# Side-chain changes in a nanobody designed against a helix-turn-helix protein

The target was a helix-turn-helix domain-containing protein from an unclassified Microbacterium.

Target sequence: MPSRVLALVAEQLRAFRNAGGFSQEEMAEKIDCSIPTYRCLEQATPDPTHIPDPKLSTLMRVLHTLDLDEALLDALKGIDSTERPLDGEAG

Starting nanobody, numbered sequentially: QVQLVESGGGLVQAGGSLRLSCAASGFTRSILRMYWYRQAPGKEREWVAAISVLSGITRYADSVKGRFTISRDNAKNTVYLQMNSLKPEDTAVYYCNVETFVGRGGTRNYWGQGTQVTVSA

In silico complex, binder last:
Amino acid sequence: MPSRVLALVAEQLRAFRNAGGFSQEEMAEKIDCSIPTYRCLEQATPDPTHIPDPKLSTLMRVLHTLDLDEALLDALKGIDSTERPLDGEAG
Amino acid sequence: QVQLVESGGGLVQAGGSLRLSCAASGFTRSILRMYWYRQAPGKEREWVAAISVLSGITRYADSVKGRFTISRDNAKNTVYLQMNSLKPEDTAVYYCNVETFVGRGGTRNYWGQGTQVTVSA
Repeated sequence: MPSRVLALVAEQLRAFRNAGGFSQEEMAEKIDCSIPTYRCLEQATPDPTHIPDPKLSTLMRVLHTLDLDEALLDALKGIDSTERPLDGEAG
Repeated sequence: QVQLVESGGGLVQAGGSLRLSCAASGFTRSILRMYWYRQAPGKEREWVAAISVLSGITRYADSVKGRFTISRDNAKNTVYLQMNSLKPEDTAVYYCNVETFVGRGGTRNYWGQGTQVTVSA
């Protein structure tokens, strides 16, 4: 569900900002989005009725900043495998 | 001025250890991540390890996991690569790379000049 993914990203954004001592304005500058857009991303919850709608480029910059683009790449490589095991192991 | 000063390269026998250092200075904006890359003769430069400055999260290429450790000195903006159980295939020029924020939502990577690591059989 998109809301669950963005809620986890929001948790990571809050942790990143707190660790650096950054304001929300500074975070918006770093990822190149408006302050309202940044607040929406940072405040995302698992509620499926409130899904942030960022530009793809903004989301990609967020994922890169958070070091989550590597995990996304690994997951996509696993989907592309035609020999993925069917033995019931969940990742 | 941005400066990256690498050290610790050299010649070592297989199974040996080396520790590389890279001192970063002159950065006026927040450093996001620090990296080690390497380039063997006749091959493309490849990523080896990364450390995220704020979180301390580390990542490694599969070929070095369990043998190499990246670390950082919080006080000095210095990144290290501890290389253990070295193999001849680890022979390469090792490059420090620092990724820093720039204005308008971008980052920029700065490269060191590299340090040679040679692992003899």

All structures, and all gains or losses described here, were computed rather than measured.

## Round 1

The binder's glutamate 99 was changed to tyrosine and phenylalanine 101 to glutamate, and the variant scored far below the starting design, which remained the template. In that design's CDR3, Glu99 hydrogen-bonded to target His64, while Phe101 lay against target Phe16, Lys30 and Thr65. The variant could not be placed reliably. A carboxylate probably suited the largely nonpolar surroundings of position 101 poorly, although neither change was tested alone.

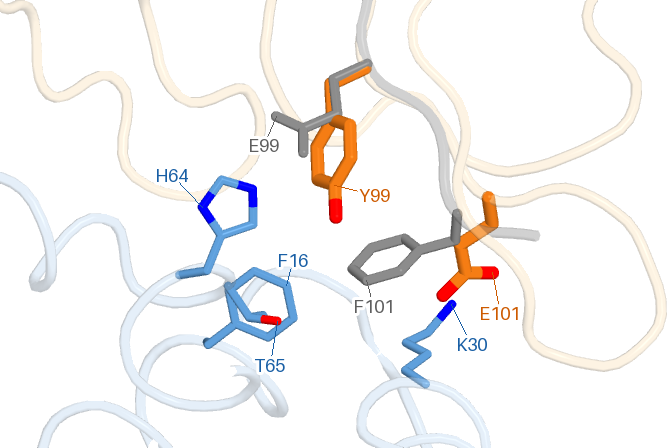
Glutamate 99 to tyrosine and phenylalanine 101 to glutamate are overlaid on the template's pose, with old side chains gray, new ones orange and target Phe16, Lys30, His64 and Thr65 blue. The close-ups each come from a single predicted structure, whose polar contacts are dashed; the text follows the consensus of the predictions, so the two can differ.

## Round 2

Changing serine 30 to asparagine in CDR1 was expected to enhance affinity. Ser30 had only grazed target Phe22 and Lys30, whereas Asn30 formed a hydrogen bond to that lysine. The longer amide side chain plausibly reached a partner that the short hydroxyl could not. This variant became the template.

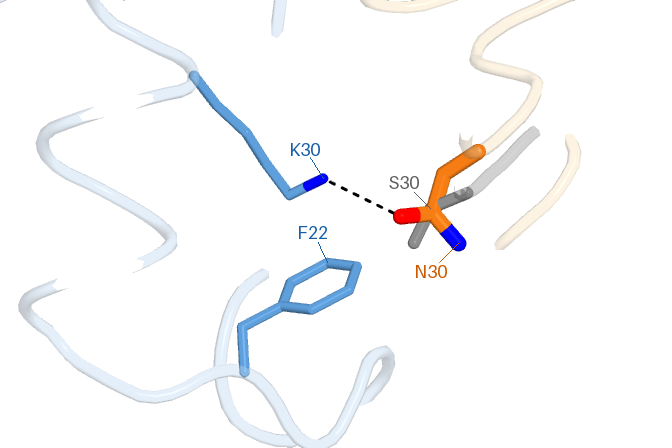
Serine 30 to asparagine is shown beside target Phe22 and Lys30.

## Round 3

With leucine 32 changed to proline, the nanobody was predicted to bind far more weakly, and the change was dropped. Leu32 in CDR1 had packed against target Phe16 and Thr65, and no dependable complex emerged with proline. Its shorter reach and constrained backbone may have both removed that packing and distorted the loop.

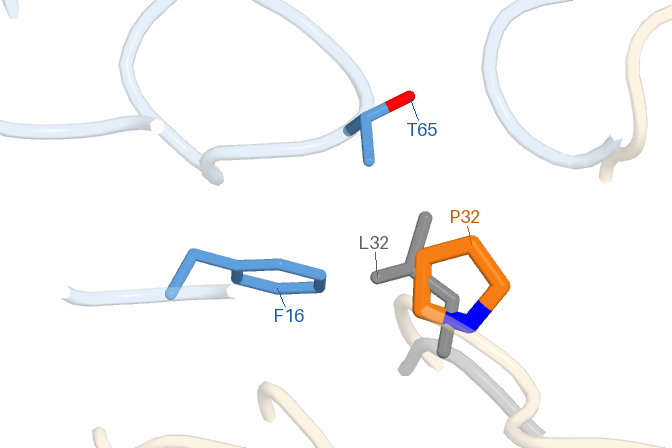
Leucine 32 to proline is shown with target Phe16 and Thr65.

## Round 4

Arginine 59 to tyrosine, combined with phenylalanine 101 to leucine, greatly underperformed the template in silico and was not kept. Arg59 in CDR2 had rested on target Glu70 and formed a salt bridge with target Asp74, while Phe101 contacted target Phe16, Lys30 and Thr65. The variant's placement was uncertain. Tyrosine lacks the charge that complemented this acidic patch, and leucine offers less surface than phenylalanine, so either change could have contributed.

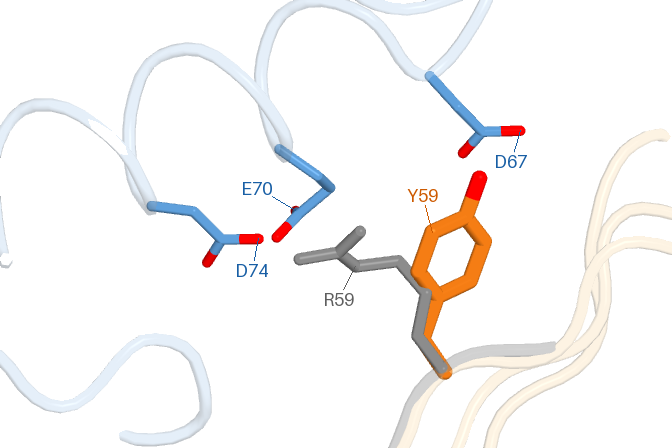
Arginine 59 to tyrosine is overlaid on the template's pose near target Asp67, Glu70 and Asp74.

## Round 5

Two CDR3 changes, threonine 100 to valine and arginine 104 to histidine, together scored above the template, and both were carried forward. Position 100 had no consistent target contact before or after. Arg104 had only brushed target Glu29 and Asp32, whereas His104 made a backbone hydrogen bond to that glutamate.

Elsewhere, Asn30 lost its bond to target Lys30, Arg33 its packing on target Asp67, and Phe101 its packing on target Thr65. The contacts alone therefore did not explain the gain, which could not be assigned to either change.

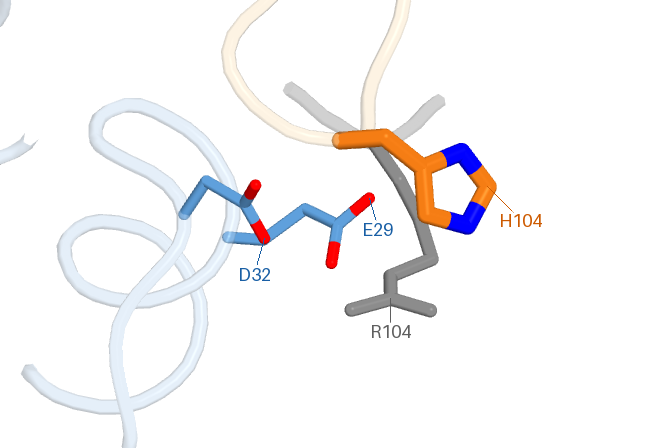
Arginine 104 to histidine is shown beside target Glu29 and Asp32.

## Round 6

Changing arginine 29 to phenylalanine and leucine 54 to isoleucine was expected to reduce affinity sharply, so the template stood. In that template, Arg29 of CDR1 hydrogen-bonded to the backbone of target Gly20, lay against target Phe22 and formed a salt bridge with target Glu26. Phe29 held no steady contact, and the nanobody shifted on the target.

In CDR2, Ile54 retained the leucine's contacts with target Phe16, Ala19, Gly20 and Phe22. Loss of the arginine's polar interactions thus seemed the likelier cause, although this round did not isolate it.

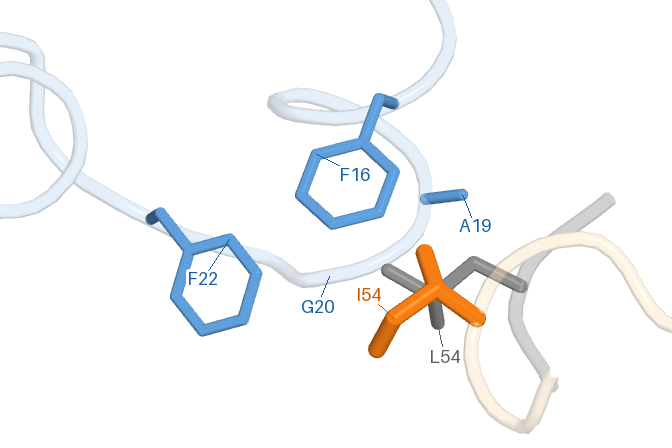
Leucine 54 to isoleucine is shown among target Phe16, Ala19, Gly20 and Phe22.

## Round 7

A variant pairing arginine 33 to leucine with leucine 54 to isoleucine scored far below the template and was set aside. Arg33 in CDR1 had donated a hydrogen bond to the backbone of target His64 and formed a salt bridge with target Asp67, while Leu54 covered the patch around target Phe16. No convincing binding mode was found. Leucine can make neither of the arginine's bonds, which probably mattered more than the conservative exchange at position 54.

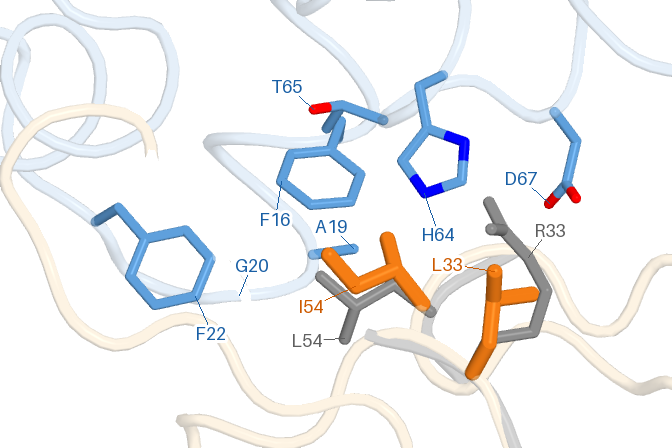
Arginine 33 to leucine and leucine 54 to isoleucine are overlaid on the template's pose near target Phe16, Phe22, His64 and Asp67.

## Round 8

Much weaker binding was predicted when arginine 33 was changed to asparagine and glycine 105 to arginine, and neither was retained. Gly105 in CDR3 had formed a backbone-to-backbone hydrogen bond with target Glu29, but the variant's contacts could not be established. Asparagine is neutral and was probably too short to span target His64 and Asp67 as Arg33 had. A large side chain at position 105 may also have hindered the close approach of the backbones.

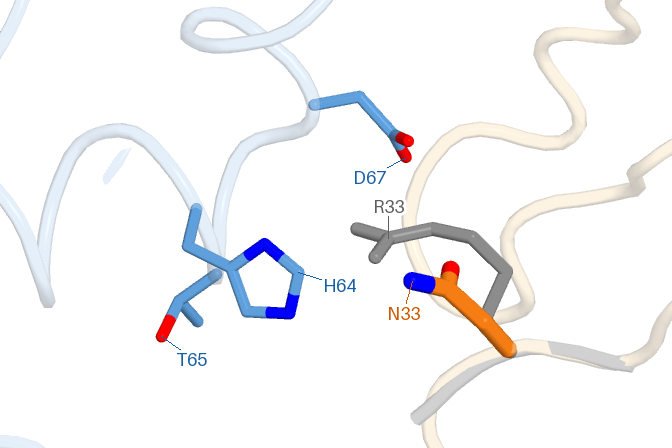
Arginine 33 to asparagine is superimposed on the template's pose beside target His64, Thr65 and Asp67.

## Round 9

Arginine 33 to tryptophan with glycine 105 to valine underperformed by a wide margin in silico, leaving the template unchanged. The modelled complex was too uncertain to show what replaced the bonds to target His64, Asp67 and Glu29. Tryptophan supplies bulk without a positive charge, and branched valine disfavors many backbone shapes open to glycine. Either property could have disrupted the interface.

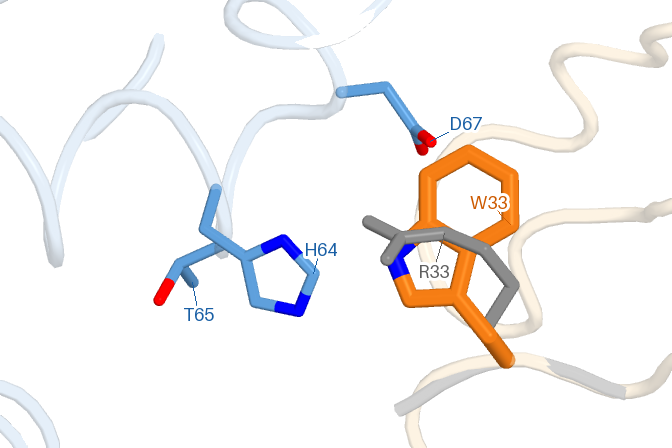
Arginine 33 to tryptophan is overlaid on the template's pose with target His64, Thr65 and Asp67.

## Round 10

The single change of leucine 32 to tyrosine was predicted to weaken binding greatly and was discarded. Leu32 had contacted target Phe16 and Thr65. Tyr32 left the phenylalanine, lay against target Thr65 and Asp67, and hydrogen-bonded to the backbone of target His64.

Meanwhile, the binder's Arg33 and Glu99 lost their hydrogen bonds to that histidine, and Arg29 lost its bond to target Gly20. The larger ring apparently made its own contacts at the expense of the surrounding network.

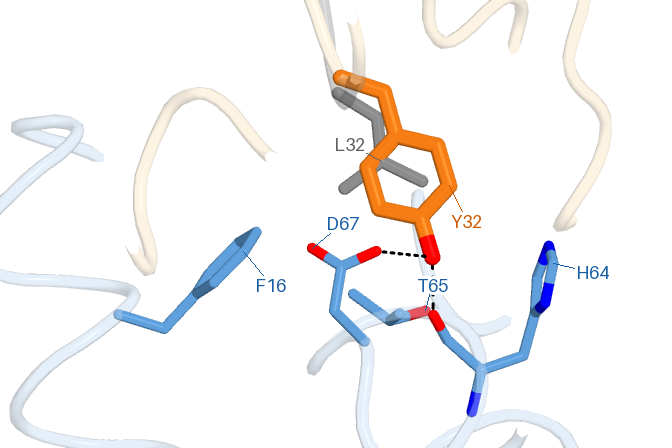
Leucine 32 to tyrosine is shown with target Phe16, His64, Thr65 and Asp67.

## Round 11

Changing arginine 33 to glutamate and isoleucine 57 to leucine gave a design that scored far below the template and went no further. Arg33 had paired with target Asp67, which Ile57 in CDR2 touched only lightly. The variant had no well-defined position on the target. Repulsion between the new glutamate and that aspartate was a plausible cause, though an effect of Leu57 could not be excluded.

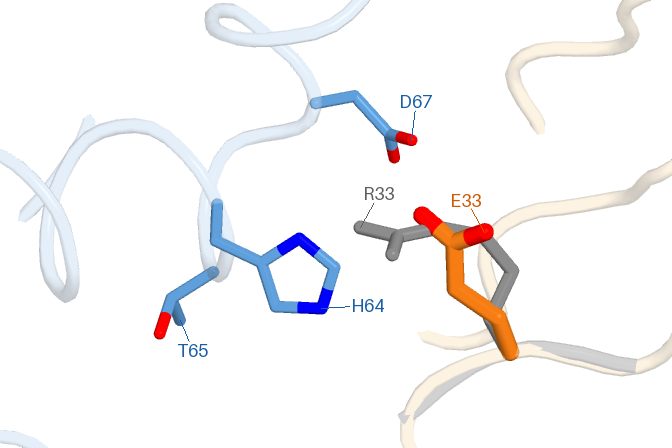
Arginine 33 to glutamate is superimposed on the template's pose near target His64, Thr65 and Asp67.

## Round 12

Arginine 29 to tyrosine and glycine 105 to aspartate were together expected to reduce affinity substantially, and the template was retained. No reliable arrangement replaced the contacts of Arg29 with target Gly20, Phe22 and Glu26, or of Gly105 with target Glu29. Tyrosine could not preserve the salt bridge, and aspartate may have brought negative charge too close to the target's Glu29 and Asp32.

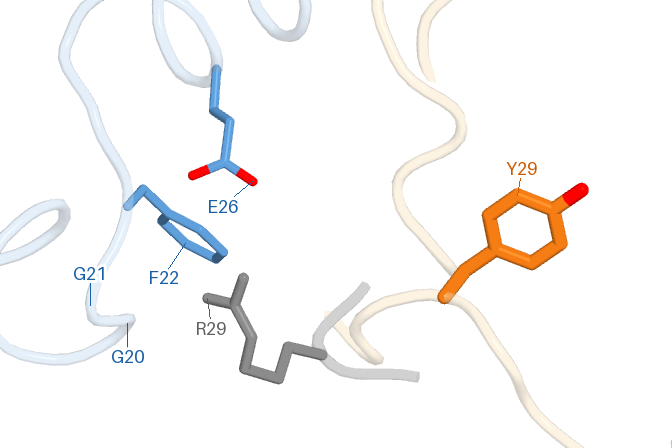
Arginine 29 to tyrosine is overlaid on the template's pose beside target Gly20, Gly21, Phe22 and Glu26.

## Round 13

On its own, arginine 29 to histidine scored far below the template and was not adopted. The variant could not be positioned with confidence. Histidine is shorter than arginine and mostly neutral, so it probably could not link the target's Gly20 backbone and Glu26 carboxylate. This result supported a role for the loss of Arg29 in rounds 6 and 12.

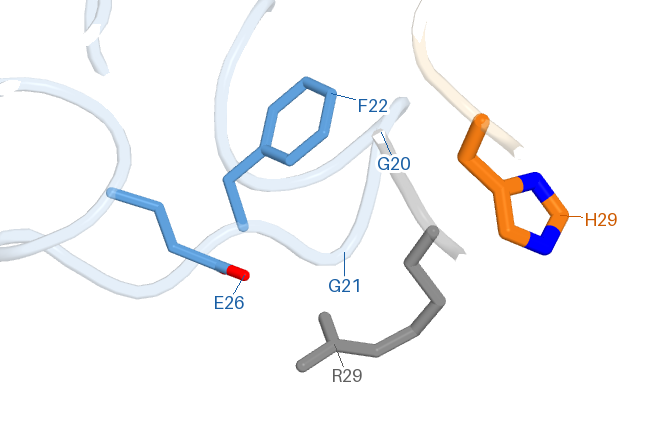
Arginine 29 to histidine is shown with target Gly20, Gly21, Phe22 and Glu26.

## Round 14

With arginine 33 changed to alanine and glycine 105 to glutamine, the nanobody was predicted to bind much more weakly, and the template stayed. No trustworthy complex was obtained. Alanine removed the group that had bonded to target His64 and Asp67, while glutamine may have crowded the backbone contact with target Glu29. The two effects could not be separated.

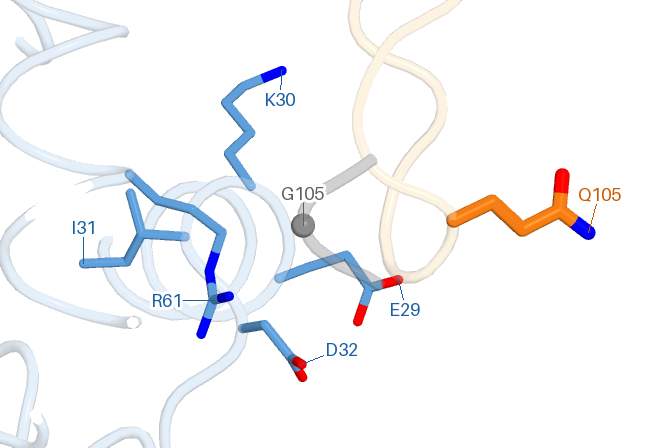
Glycine 105 to glutamine is overlaid on the template's pose near target Glu29, Lys30, Ile31, Asp32 and Arg61.

## Round 15

Leucine 32 to asparagine plus serine 52 to lysine markedly underperformed in silico, and both were dropped. Leu32 had packed against target Phe16 and Thr65, and Ser52 in CDR2 had hydrogen-bonded to target Asp67. The variant's binding mode was unresolved. A polar amide probably replaced leucine poorly, and lysine, despite its complementary charge, may have been too long for the serine's place.

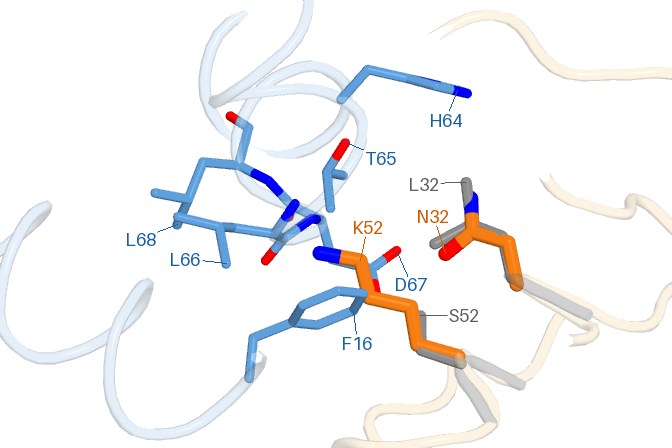
Leucine 32 to asparagine and serine 52 to lysine are superimposed on the template's pose near target Phe16, Thr65 and Asp67.

## Round 16

With serine 52 changed to asparagine and leucine 54 to isoleucine, the nanobody was predicted to bind far more tightly and became the template. Asn52 kept the serine's hydrogen bond to target Asp67 and added one to the backbone of target Thr65. Ile54 still covered target Phe16, Ala19 and Phe22, though no longer Gly20. The binder's Ile57 settled against target Asp67, while Phe101 lost contact with target Phe16.

The amide's ability to engage neighboring partners offered a reasonable explanation. However, Asn52 was never tested alone, and Ile54 had previously appeared only alongside the loss of an interface arginine, so the credit belonged to the pair.

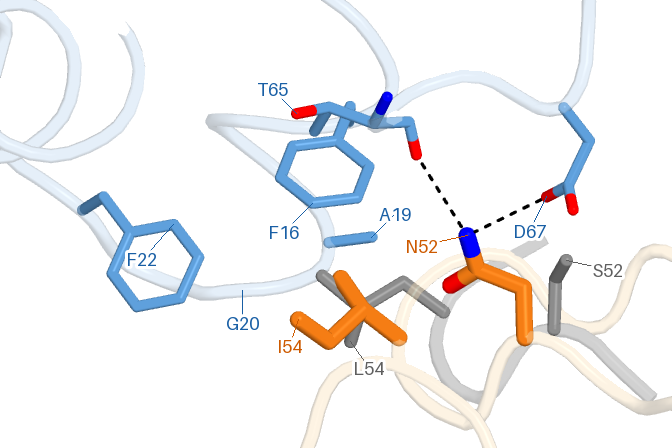
Serine 52 to asparagine and leucine 54 to isoleucine are shown with target Phe16, Ala19, Gly20, Phe22, Thr65 and Asp67.

## Round 17

Leucine 32 to tyrosine with glycine 105 to threonine scored far below the new template and was not kept. Tyr32 retained packing on target Phe16 and hydrogen-bonded to the backbone of target Thr65, but Thr105 only skimmed target Glu29, to which glycine had bonded.

The nanobody shifted, bringing Arg33, Ile57 and Phe101 against target Asp67, Leu68 and Phe22, respectively. Hydrogen bonds were lost from Arg33 and Glu99 to target His64, and from Asn52 to target Thr65. As in round 10, new contacts apparently failed to compensate for a disturbed polar network.

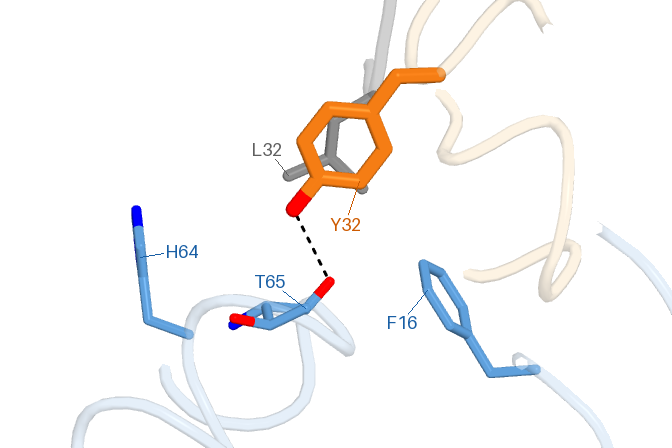
Leucine 32 to tyrosine is shown beside target Phe16, His64 and Thr65.

## Final design and predicted preferences

The best design came from round 16 and scored far above the starting nanobody. It carried serine 30 to asparagine, serine 52 to asparagine, leucine 54 to isoleucine, threonine 100 to valine and arginine 104 to histidine.

Final sequence: QVQLVESGGGLVQAGGSLRLSCAASGFTRNILRMYWYRQAPGKEREWVAAINVISGITRYADSVKGRFTISRDNAKNTVYLQMNSLKPEDTAVYYCNVEVFVGHGGTRNYWGQGTQVTVSA

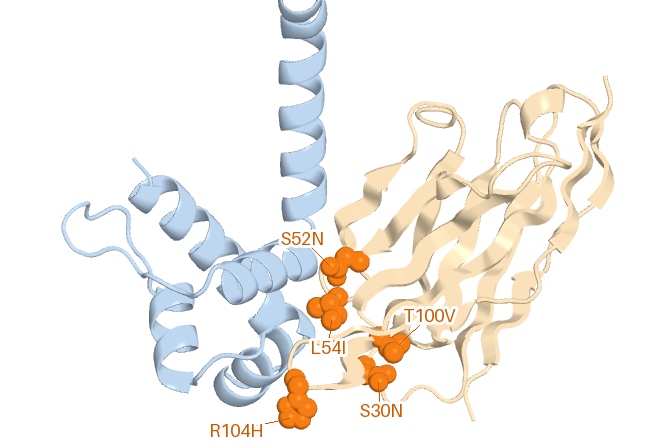
The final complex is shown with the target pale blue, the binder pale orange and side chains that differ from the start as orange spheres.

The predictions favored medium-sized aliphatic side chains at binder positions 32 and 54, against the nonpolar patch around target Phe16. Beside it, the target's His64, Thr65 and Asp67 suited a polar network built from arginine at 33, asparagine at 52 and glutamate at 99, with Ile57 packed alongside. Arginine at 59 complemented target Glu70 and Asp74. In CDR3, Phe101 rested on target Lys30, while His104 and Gly105 held target Glu29 through backbone hydrogen bonds.

The predictions disfavored proline or tyrosine at binder position 32 and histidine at 29, each tested alone. Arginine remained the preferred residue at 29, although it was not among the final design's main contacts. Every variant that replaced Arg33 or Gly105 also scored far lower, as did those replacing Arg59, Glu99 or Phe101, but always with a second change present. Overall, the models favored preserving the charge pairs and nonpolar packing, adding hydrogen bonds through modest changes, and avoiding bulk that disturbed the network around target His64.